# Editing a minibinder against pectinesterase

The target is a pectinesterase from Phytophthora.

Target sequence: MSYAANQVTITQAKAQKDIPASIIKNRNDLTTMLLLKSDNVKVYNLNVANTAGNVGQAIAAKADGANMGFYACKFLGYQDTLYANKGPNLYAKSYISGAVDFVFGQYAKAWFESCDIVSVGKGCIAANGRDSPANPSEFVFNNARVSGTGGAGTAYLGRPWKPYSRVIWQNSGFSKVINPEGWQKWNGDNNVPNVYFKEYNNRGAGAITTKRVGFSGRLTKHVPITEILGANYKTQWWVDTRYL

Starting binder: MIELEGYDLRIEVPDINGQPKIIEENFKGKKGITIIPVDTTENTALVVILKKDPVEIMQLTKEELEKLR

All structures and outcomes here are computed predictions, not measurements.

1. Variant I33E has lower predicted affinity than the starting binder, which remains the working design. Binder I33 sits in a loop and has no lasting contact with the target, yet with glutamate there the model cannot place the binder reliably. The contacts do not explain this loss.

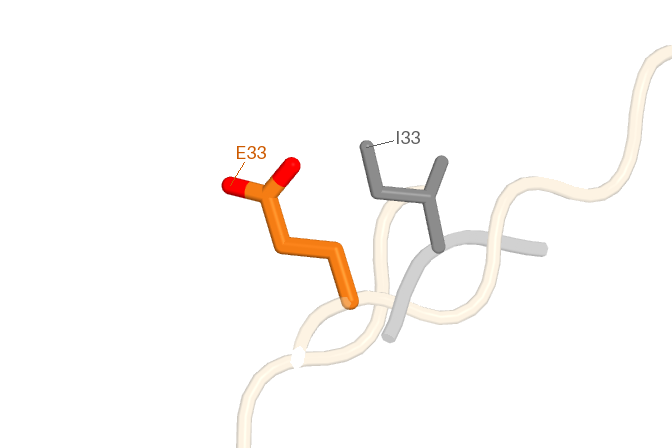
I33E on the earlier pose, with the old side chain gray and the new one orange; target residues, blue in close-ups, are too distant to appear. Each close-up shows one of several predicted models, with close polar atoms joined by dashes; the text counts only contacts that most of the models share.

2. With edit E3K, predicted binding is looser than for the working design. In the binder's first strand, E3 rests against target L35 and forms a salt bridge with target K37. The variant has no dependable binding mode, plausibly because lysine turns that attraction into repulsion between like charges.

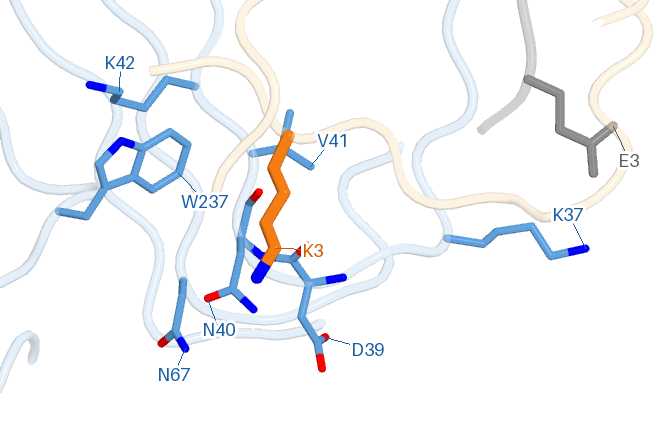
E3K overlaid on the earlier pose, with target residues including K37, D39 and K42.

3. The V38Y mutant looks like a step backward in the prediction. Binder V38, in strand 4, lies against target V8 and I10, a small hydrophobic patch. With tyrosine the binder's placement becomes uncertain, suggesting that a large ring with a polar tip fits here less well than compact valine.

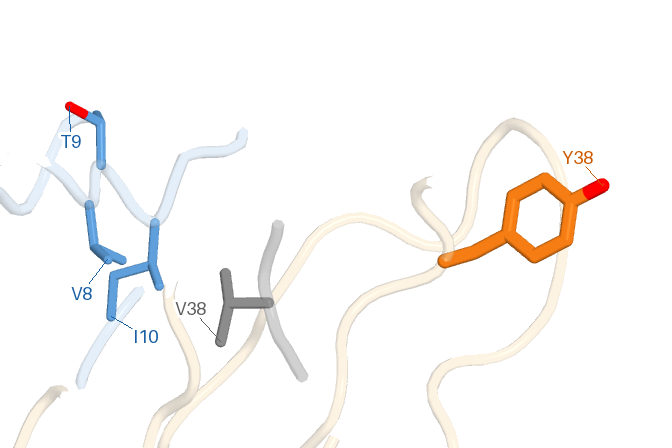
V38Y overlaid on the earlier pose, beside target V8, T9 and I10.

4. With L4F, predicted binding goes down. Binder L4 pairs its strand 1 backbone with target L35 and K37, hydrogen-bonds to S38, and nestles against L36 and S38. No convincing complex emerges with phenylalanine. Although also hydrophobic, its rigid ring may push the paired strands apart.

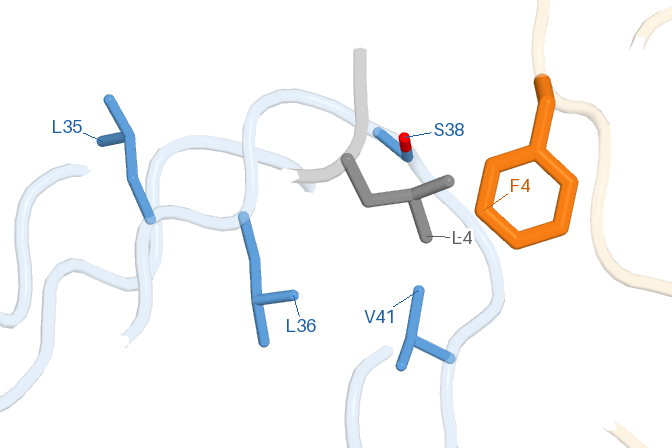
L4F overlaid on the earlier pose, among target L35, L36, S38 and V41.

5. What happens with M1W and I57V together is that modelled binding drops. Binder M1 touches target L30, while binder I57, in strand 6, contacts target V41 and V43 and pairs its backbone with K42 and Y44. The variant has no settled position. Tryptophan may crowd its site, or the shorter valine may leave a gap, but this round cannot separate the two.

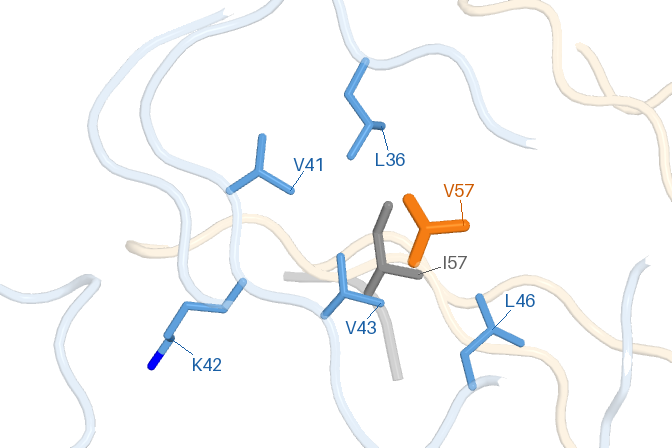
I57V overlaid on the earlier pose, with target residues including V41, K42 and V43.

6. Q59H has little predicted effect on binding, and the working design stays unchanged. Binder Q59, in strand 6, hydrogen-bonds to the backbone of target Q7 and V8, lies against both and N45, and pairs its own backbone with Y44. Histidine keeps no steady contact, and the binder shifts. Binder V55 loses its backbone bond to target N40, among other losses, while binder I33 gains backbone bonds to target N40 and K42, and binder G6 to target K37. A similar outcome can thus conceal a different interface.

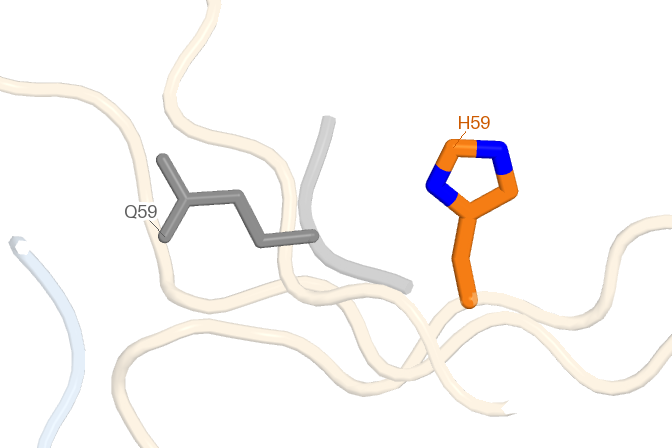
Q59H with the old binder overlaid on the new pose and no target residue near enough to draw.

7. Variant A45F has lower computed affinity than the working design. Binder A45, in strand 5, only grazes target V8. A larger hydrophobic residue could in principle extend that contact, but phenylalanine leaves the complex poorly defined, perhaps because there is no room for its ring.

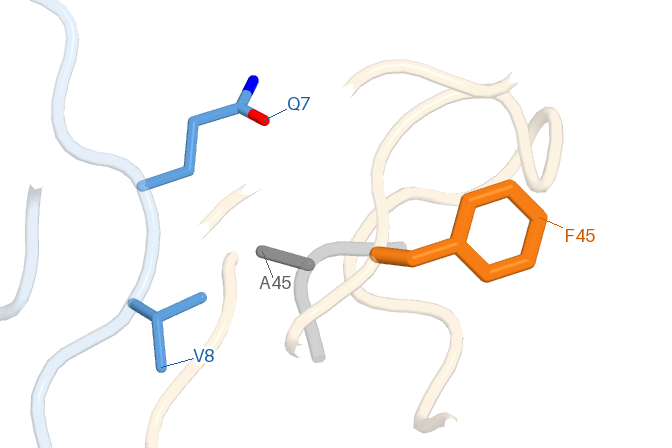
A45F beside target Q7 and V8.

8. The pair E3P and P54Q is predicted to bind more loosely, with no reliable placement. Proline removes the charge that binder E3 offers target K37 and lacks the backbone NH used in strand pairing. Glutamine replaces binder P54, which rests on target N40 and W237 from strand 6. A disturbed first strand is a reasonable guess, though either edit could be responsible.

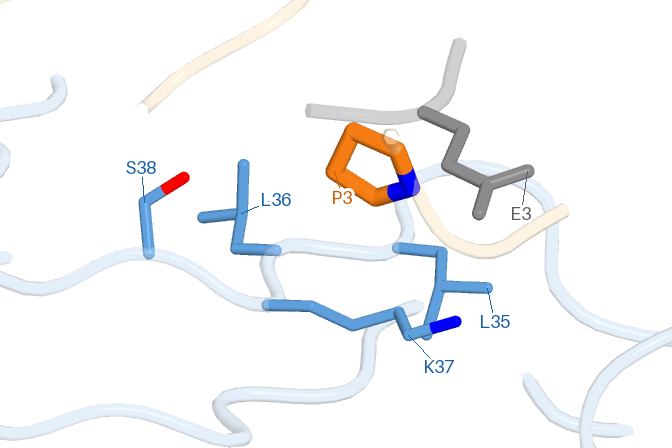
E3P overlaid on the earlier pose, alongside target L35, L36, K37 and S38.

9. The mutant combining L9V, T34E, A45F and M58I looks like a setback in the model. Binder L9 and T34 make no persistent target contact, while A45 and M58 only brush target V8 and Y44, respectively. The variant finds no clear binding mode. A45F is unfavorable alone and may suffice to explain this, leaving the other edits unjudged.

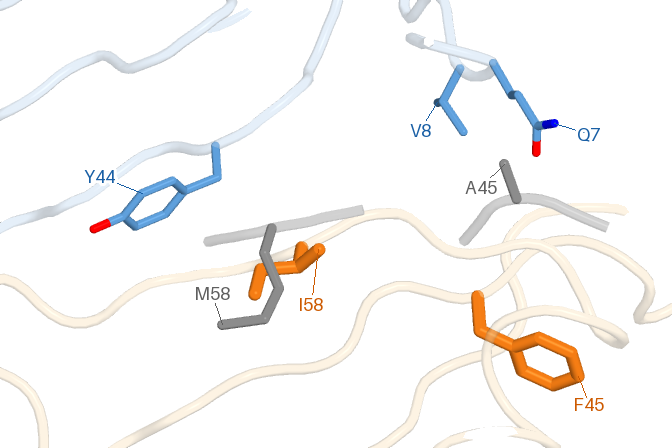
M58I and A45F overlaid on the earlier pose, with target Q7, V8 and Y44.

10. With E3K and E5H, expected binding falls. Both binder glutamates form salt bridges from strand 1 to target K37, and neither lysine nor the mostly neutral histidine can replace them. The binder's position is again uncertain. As in round 2, the likely lesson is that K37 prefers acidic neighbors, although E5H is not tested alone.

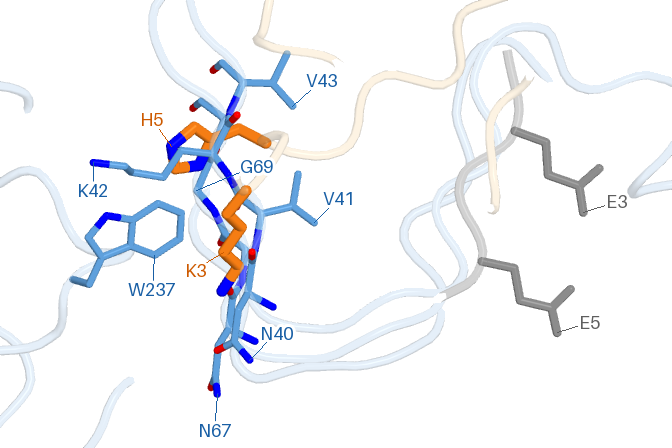
E3K and E5H overlaid on the earlier pose, with target residues including N40, K42 and W237.

11. What happens with D8I, K21H, P37E and P54K is that predicted binding rises sharply, and all four enter the working design. Binder positions 8 and 21 have no steady target contact before or after, E37 just reaches target I10, and K54 lies against target N40 and W237 as proline does. Elsewhere, binder E56 gains a salt bridge to target K42, binder M58 takes over from E56 against target Y44, and binder E5 gains a backbone hydrogen bond to target S38. Binder V38 and I57 lose touch with target V8 and V41, respectively. Removing proline may let strand 6 settle better, but no single edit can take the credit.

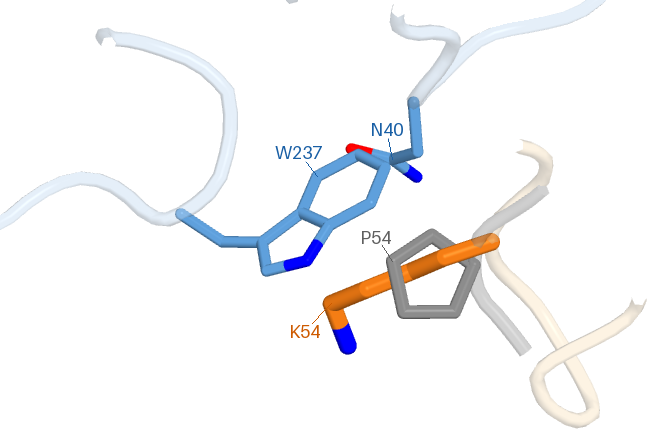
P54K beside target N40 and W237.

12. Q59L is predicted to be strongly unfavorable. In the new working design, binder Q59 touches target N6, Q7 and V8 and hydrogen-bonds to the backbone of the latter two. Leucine gives no trustworthy complex. Its side chain cannot make those bonds, and its branched shape may prevent it from packing well enough to compensate.

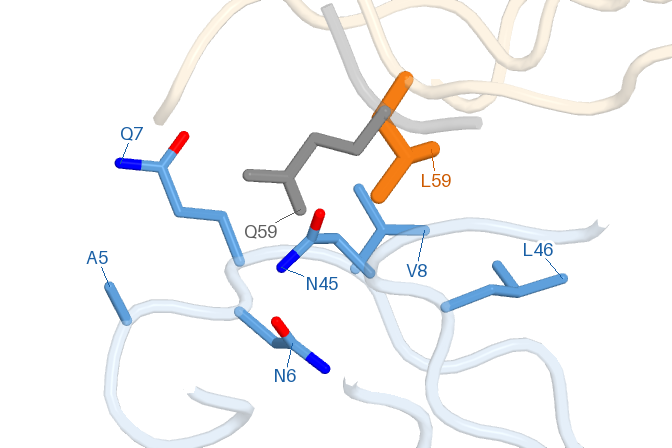
Q59L with target residues including N6, Q7, V8 and L46.

13. Variant Q59F has far lower predicted affinity than the working design. Phenylalanine also gives up the side-chain hydrogen bonds to target Q7 and V8, and the binder cannot be positioned with confidence. Hydrophobic bulk alone appears insufficient at this position.

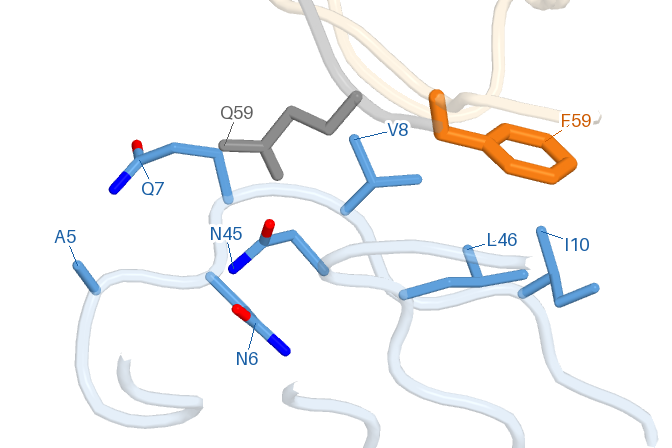
Q59F with target residues including Q7, V8, I10 and L46.

14. The pair Y7D and Q19E is predicted to bind more tightly, and both edits are carried forward. Binder position 7, in a loop, and position 19, in strand 3, lack stable target contacts before and after. The interface even loses the links from binder E5, K54 and M58 to target S38, N40 and Y44, respectively. Added negative charge might suit a surface bearing K37 and K42, but the contacts do not account for the gain.

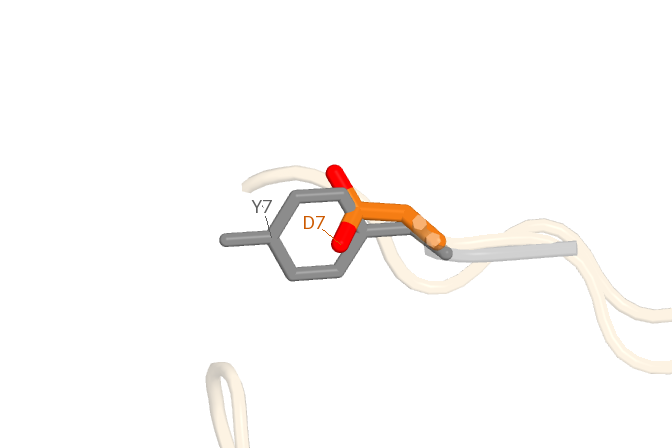
Y7D, with no target residue close enough to draw.

15. The I57Q mutant looks like a large step backward in the prediction. Binder I57 rests its side chain on target V43 while its backbone pairs with K42 and Y44. With glutamine, no well-defined complex remains. Placing a polar amide against this hydrophobic surface probably costs hydration without supplying a bonding partner.

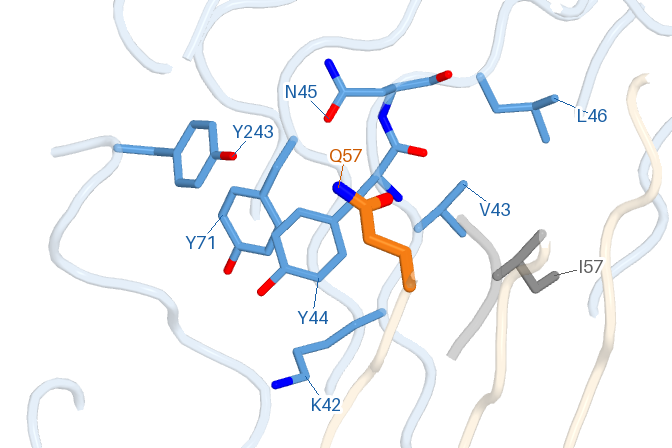
I57Q overlaid on the earlier pose, with target residues including K42, V43 and Y44.

16. With binder edit L46K, computed binding goes down steeply. This strand 5 leucine touches a target leucine that is also numbered 46. Lysine leaves the binder without a reliable position, presumably because it puts a charge into a hydrophobic contact. It might also disturb the binder's own fold.

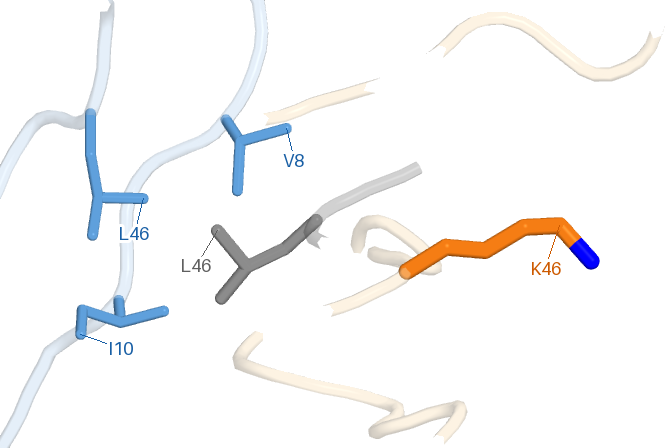
Binder L46K beside target V8, I10 and L46.

17. What happens with Q59M is that predicted binding goes up, and the edit is kept. Methionine gives up glutamine's hydrogen bonds to target Q7 and V8, but lies against V8 and L46 and pairs its backbone with Y44. Binder T44 and M58 gain contact with target V8 and Y44, respectively, while binder L46 parts from target L46. A flexible, unbranched chain may fit where leucine, phenylalanine and histidine do not settle, although those edits are made on earlier working designs.

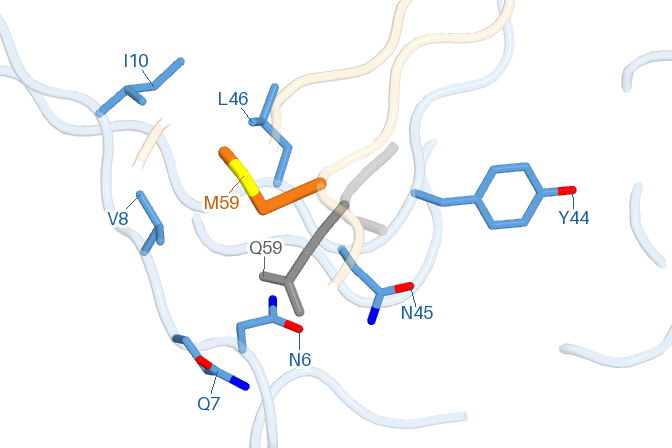
Q59M with target residues including V8, Y44 and L46.

The best design carries Y7D, D8I, Q19E, K21H, P37E, P54K and Q59M. It has a confidently modelled interface and is predicted to bind far better than the starting binder.

Final binder: MIELEGDILRIEVPDINGEPHIIEENFKGKKGITIIEVDTTENTALVVILKKDKVEIMMLTKEELEKLR

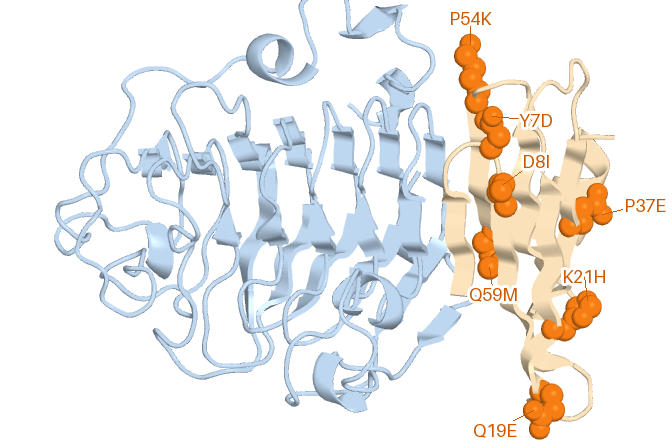
The final complex, with the target pale blue, the binder pale orange and side chains that differ from the start as orange spheres.

The predictions favor a binder that pairs two strands with the target's backbone. In strand 1, binder I2 and L4 pair along target M33, L35 and K37 and lay aliphatic side chains against L34 and L36. Glutamates are favored at binder positions 3 and 5, near target K37, though only E5 keeps its salt bridge in the final model.

In strand 6, binder V55, I57 and M59 pair along target N40, K42 and Y44. The favored arrangement has an acid at position 56 for target K42, a hydrophobic side chain at 57 for target V43, and flexible methionine at 59 for target V8 and L46. Binder K54 and M58 rest on target W237 and Y44, respectively. The edits from rounds 11 and 14 are supported only as groups.

The predictions argue against aromatic rings at binder positions 4, 38 and 45, lysine at 3 or 46, glutamate at 33, glutamine at 57, and leucine or phenylalanine at 59.